Mutating a minibinder against a bacterial integron gene cassette protein

The surface this binder covers on its target, a bacterial integron gene cassette protein, is a set of strands mixing hydrophobic and acidic side chains, bordered by loops and a helix bearing two aromatic rings. All structures and binding effects here are computed, not measured.

Target sequence: MTRPISSIEATVLENAVRIGAVGNLSPETVASIRQLSVTATCKCGCATVWFGPKGDAAKGSIAAEACGTWNGVTIDIIVWCTDGQIVGLEVVGAGKVGLPDPTSVRSMEQWFQAP

Starting binder, 94 residues: SRSKKQKAKEYAVLFEKLEELVKELVKQGLNPKIIEMLEININKVKKHVDDPSVRTFVLKFIDELKKVIEKYPGNKTLAEMLKIVEEAKDVAFD

Co-folded model of the target and the binder:
């Protein structure tokens, strides 16, 4: 089943693209994030979601990478693109993780900065 | 060159070794944020073994692990971890 991207998913995605861009997404693609439809989820039960007709088979290259916080633990956020279109929002933690707090999205460089 | 089935077997051994080394670093009392980063890197490689992005993640893991080693020079567990990730790189680029 497909569903619209949630507001929280969209905000995480927008923040990850803004903060952690490593590829070139057009401003038009970024402006269209809130119109994405979720077409697949991760079978593991983490908050990873895929967009577009091919689901998780569509991933090509990394457009952005950032980190965030979910339930007090740090997680990585990976934005996938194929042919200039966003196709995935992947989250990776030490274990199974949910969608991070959108305000917690931050640069990967902060890993090495001790408080 | 390795078959897909052979690569899967080699990755499984390497991931088991990496997890054992992480447990050893926990016992040593290494900074918990660094432990968390190492586990995330292991999992990024593990989740992508069937697709070309595994090459990107293994190279990034090597780079980040070298930075950790600079913070803890002489830590033999981290040195062994780098050796295992370099082996994973050889599998990824085969």
């Amino acid at each position: 089943m497909t569903r619209p991207i949630s507001s929280i998913e969209a905000t995480v995605l927008e923040n990850a693209v803004r903060i952690g861009a490593v590829g070139n997404l057009s401003p038009e693609t970024v402006a269209s994030i809130r119109q994405l439809s979720v077409t697949a989820t991760c079978k593991c039960g983490c908050a990873t979601v895929w967009f577009g007709p091919k689901g998780d088979a569509a991933k090509g290259s990394i457009a952005a990478e950032a980190c965030g916080t979910w339930n007090g633990v740090t997680i990585d956020i990976i934005v996938w693109c194929t042919d200039g279109q966003i196709v995935g929002l992947e989250v990776v933690g030490a274990g199974k993780v949910g969608l991070p707090d959108p305000t917690s999205v931050r640069s990967m460089e902060q890993w090495f900065q001790a408080p | 060159s390795r078959s897909k089935k052979q690569k899967a077997k080699e990755y499984a051994v390497l991931f088991e070794k990496l997890e054992e080394l992480v447990k050893e670093l926990v016992k040593q009392g290494l900074n918990p944020k660094i432990i968390e980063m190492l586990e995330i890197n292991i999992n990024k490689v593990k989740k992508h073994v069937d697709d070309p992005s595994v090459r990107t993640f293994v190279l990034k893991f090597i780079d980040e692990l070298k930075k950790v080693i600079e913070k803890y020079p002489g830590n033999k567990t981290l040195a062994e971890m780098l050796k295992i990730v370099e082996e994973a790189k050889d599998v990824a680029f085969d």

The binder presents its second and third helices and the loop between them. Each mutation is made in the running best binder, initially this starting design.

The F57Y variant is predicted to bind far more weakly than the running best. On helix 3, F57 rests against the target's I62, I78 and W80, whereas tyrosine keeps only W80. The added hydroxyl probably fits poorly in this hydrophobic patch.

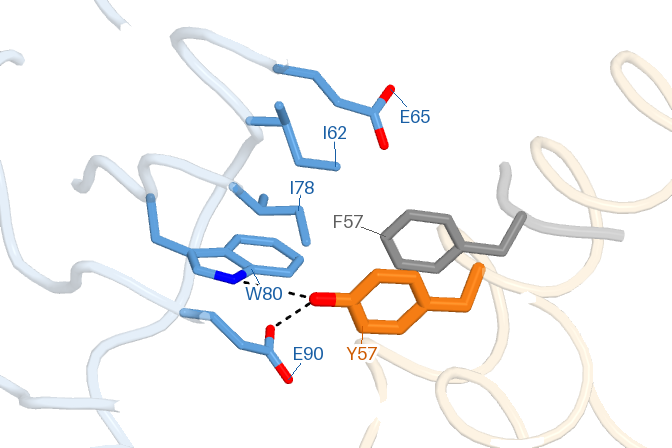
F57Y, with the old side chain in gray, the new in orange, and target residues including I62, I78 and W80 in blue. Dashes in these pictures mark polar contacts in a single prediction; the text follows the consensus of the predictions, so the two can differ.

My read on the prediction for K67R is probably no real difference in affinity. This helix 3 lysine grazes the target's F112; arginine lies against that ring and forms a salt bridge with target E109. The added contacts bring no evident benefit, so lysine stays.

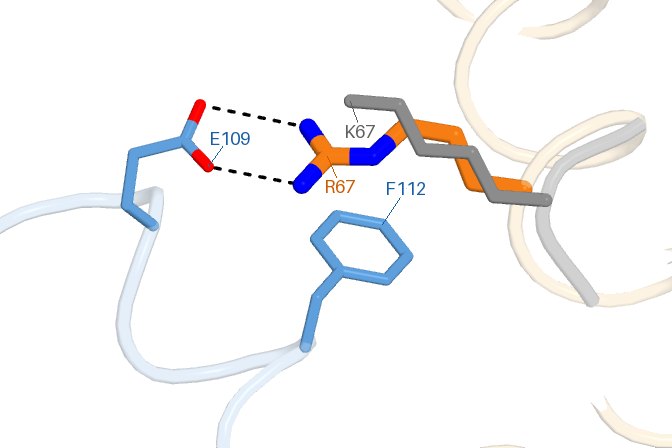
K67R beside target E109 and F112.

Modelling places H48E far below the running best. H48, on helix 2, hydrogen-bonds to the target's K59 and E90 and leans on W80, while glutamate holds no lasting contact. Losing the ring and bringing a negative charge near E90 could both contribute.

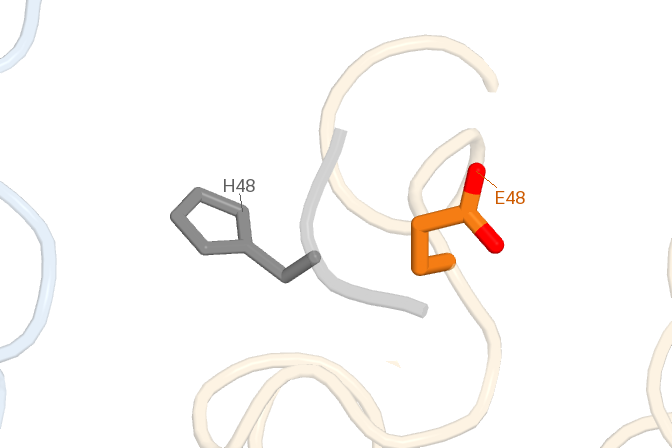
H48E, with the old binder overlaid on the new pose and no target residue near enough to draw.

The I40S mutant is expected to bind more weakly than the running best. I40, on helix 2, sits against the target's D76 and G93. Serine hydrogen-bonds to target D76 and the V92 backbone and touches G93 and W111, but these apparently cannot replace the burial of a larger hydrophobic side chain.

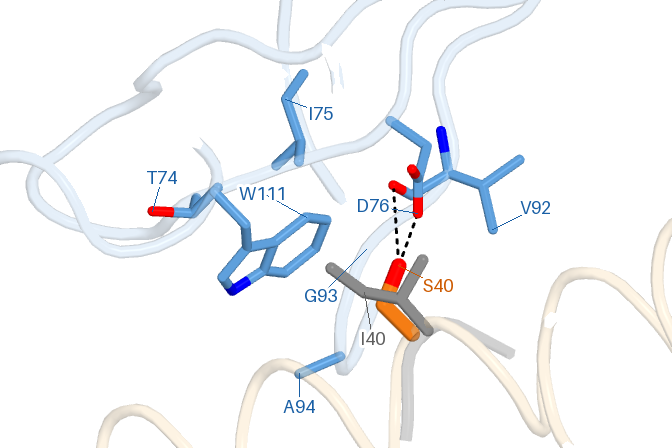
I40S among target D76, V92, G93 and W111.

For K67P, the prediction reads as no real change in affinity. Proline gives up the glancing contact with target F112, which seems to matter little. It can also disrupt a helix, though no penalty shows here. The mutation is not kept.

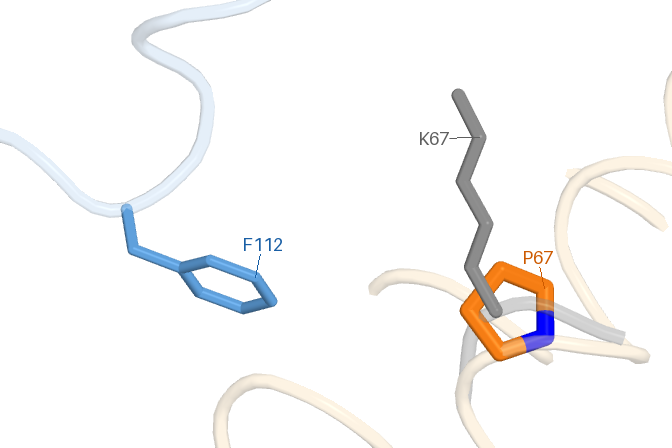
K67P near target F112.

Computed binding puts N43H below the running best. The helix 2 asparagine hydrogen-bonds to the target backbone at G93 and A94; histidine merely rests against A94. The amide seems better matched to this loop, and new contacts elsewhere do not compensate.

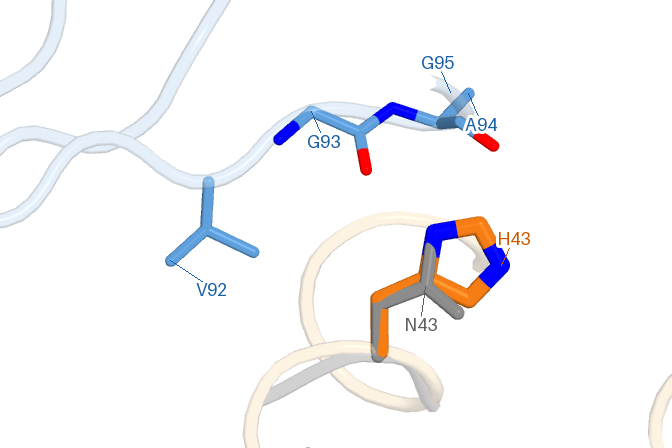
N43H alongside target V92, G93, A94 and G95.

The T56S variant is predicted to bind on par with the running best. Threonine, on helix 3, only brushes the target's I62, so there is presumably little to lose when serine drops that contact. Threonine stays.

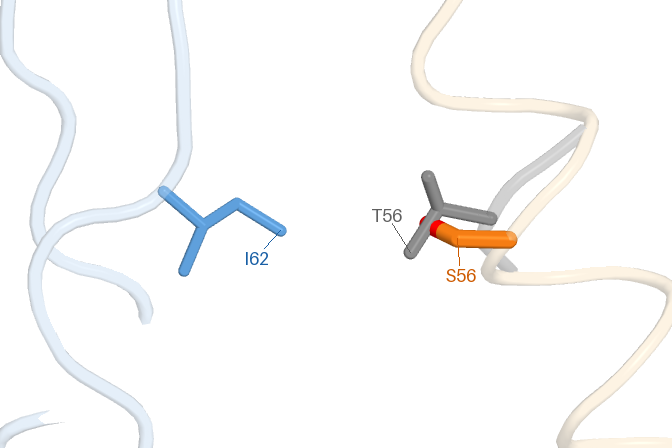
T56S near target I62.

My read on K44M is a probable loss in predicted affinity. From helix 2, K44 forms salt bridges with the target's E65 and D76. Methionine fits against target D76, I78 and V92 but has no charge, which likely explains the loss, even though the binder's K60 picks up a bridge to D76.

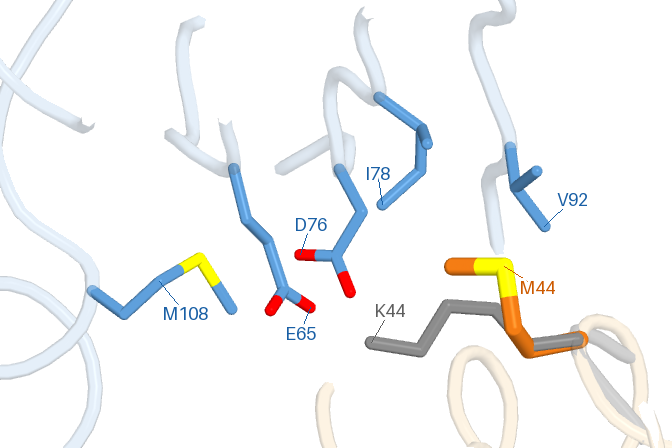
K44M with target E65, D76, I78 and V92.

Modelling places D51P level with the running best. The aspartate, in the loop between the two helices, pairs with the target's K59, while proline makes no persistent contact. That salt bridge looks dispensable, and the starting design remains in place.

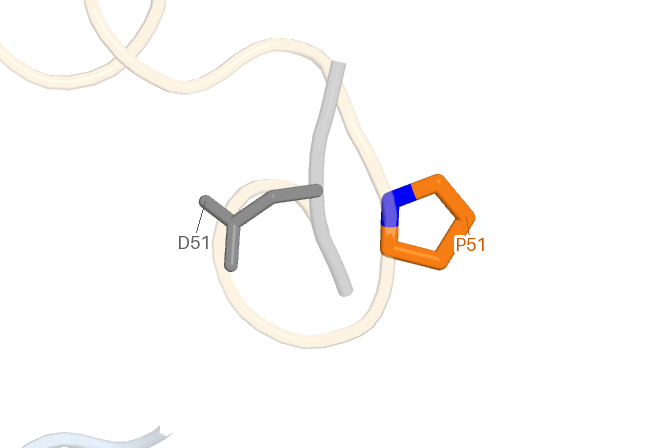
D51P, with the old binder superimposed on the new pose and no target residue within drawing range.

The D51H mutant is expected to bind more strongly than the running best. Histidine trades the salt bridge for a hydrogen bond to the backbone of target K59, and nestles against both K59 and W80. A ring that combines packing with hydrogen bonding seems to suit this edge better than a charge. D51H is carried forward.

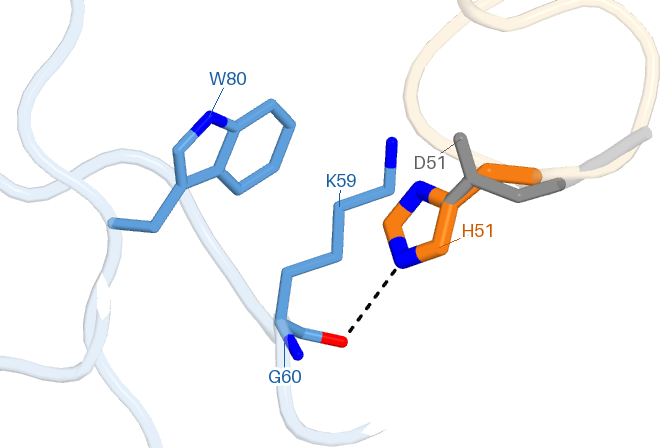
D51H beside target K59, G60 and W80.

For H51Q, I read the prediction as a large loss of affinity against the new running best. Glutamine only skims the target's K59 and W80 and lacks the backbone bond. A hydrogen bond from binder N31 to the backbone of target P115 also disappears, so the cost may not be wholly local. H51 stays.

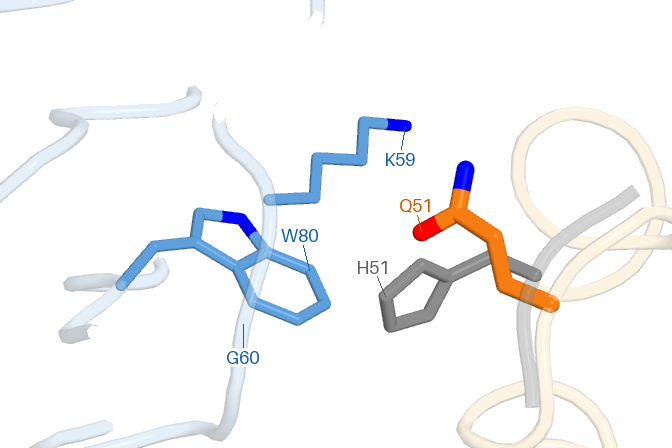
H51Q with target K59, G60 and W80.

Computed binding for S53A comes out level with the running best. Both side chains touch the target's W80 from helix 3, suggesting that the hydroxyl adds little. Serine is retained.

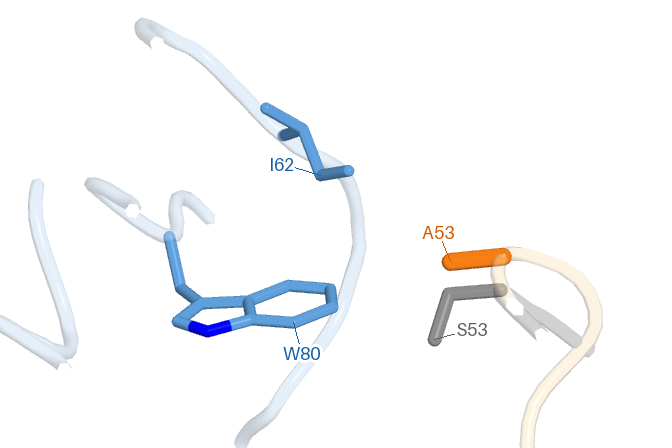
S53A near target I62 and W80.

The H48Y variant is predicted to bind more weakly than the running best. Tyrosine preserves histidine's contact with target W80 and its hydrogen bond to E90, and adds packing against K59 and E90. The contacts do not explain this loss.

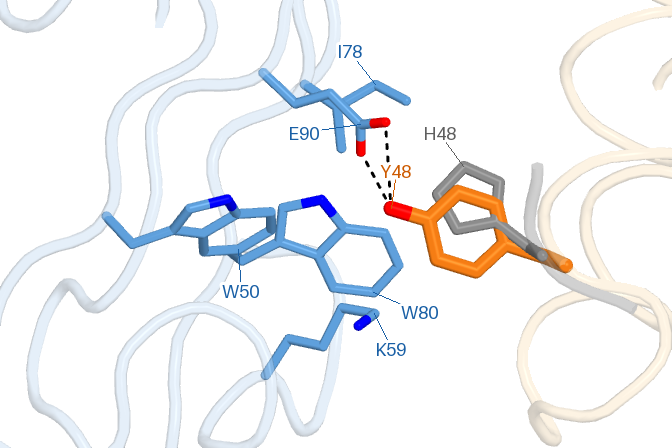
H48Y among target K59, W80 and E90.

My read on N31V is a steep fall in predicted affinity. Valine cannot make this loop asparagine's hydrogen bond to the backbone of target P115, and the binder shifts. It gains contacts at the target's W111 and F112, but its H48 loses target W80 and E90, and its H51 loses the bond to K59. That wider rearrangement may account for the size of the fall.

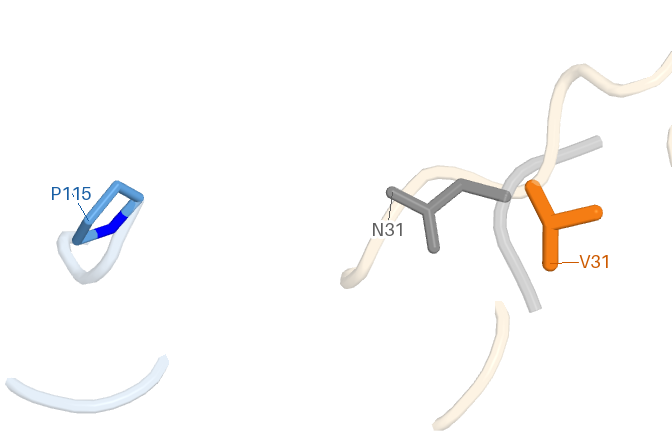
N31V beside target P115.

Modelling puts K47R on a level with the running best. The helix 2 lysine now meets the target only lightly. Arginine forms a salt bridge with target E90, hydrogen-bonds to the V91 backbone and touches V92, but the cost of ordering and desolvating it may cancel those gains. It is not kept.

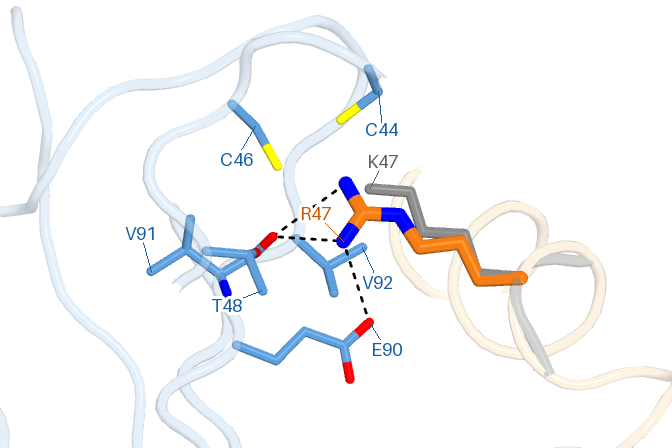
K47R with target E90, V91 and V92.

The E64F mutant is expected to bind more strongly than the running best. Glutamate on helix 3 lies against the target's F112; phenylalanine engages both W111 and F112, plausibly a better match for these aromatic rings. The binder's M37, K44 and K71 also gain contacts with target M108, I78 and F112, respectively. Its N31 loses the bond to target P115, so that bond alone seems unlikely to explain N31V. E64F is carried forward.

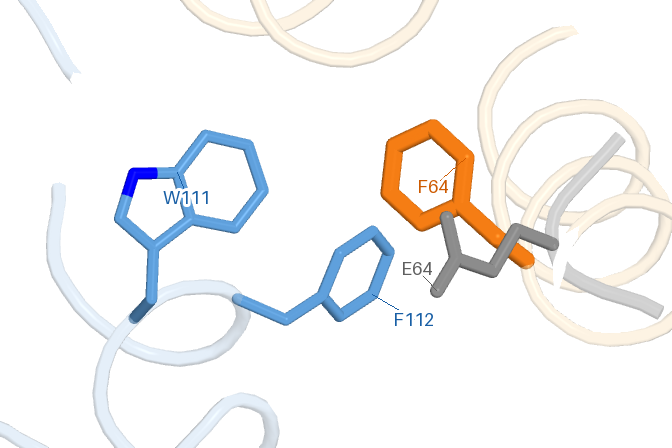
E64F against target W111 and F112.

The best design overall is D51H+E64F, with a confidently modelled interface and predicted binding far better than the start.

Final sequence: SRSKKQKAKEYAVLFEKLEELVKELVKQGLNPKIIEMLEININKVKKHVDHPSVRTFVLKFIDFLKKVIEKYPGNKTLAEMLKIVEEAKDVAFD

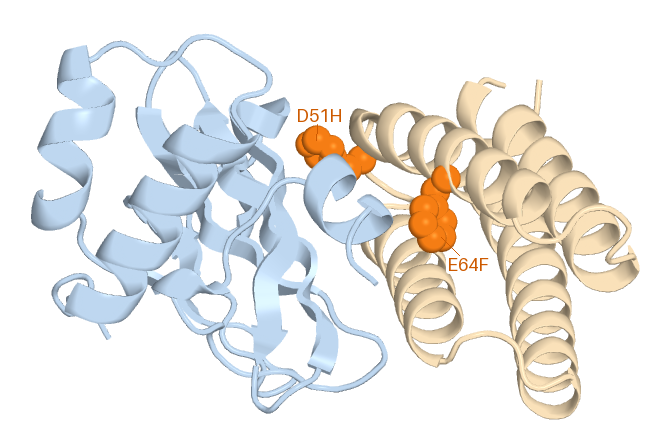
The final complex, with the target in pale blue, the binder in pale orange, and the D51H and E64F side chains as orange spheres.

The predictions favor a binder that covers the target's hydrophobic patches with nonpolar side chains: phenylalanine at 57 for target I62, I78 and W80, phenylalanine at 64 for W111 and F112, and isoleucine at 40 over the strands beside G93. Around these, they favor particular polar partners: asparagine at 43 for the target's G93 and A94 backbone, a positive charge at 44 for E65 and D76, and histidines at 48 and 51 around W80, bonding to E90 and the K59 backbone respectively.

In the binder, they argue against a hydroxyl on the ring at 57, a small polar residue at 40, histidine at 43, a neutral residue at 44, glutamate or tyrosine at 48, glutamine at 51 and valine at 31. Positions 47, 53, 56 and 67 tolerate the mutations tried, and the extra salt bridges from 47 and 67 bring no predicted gain.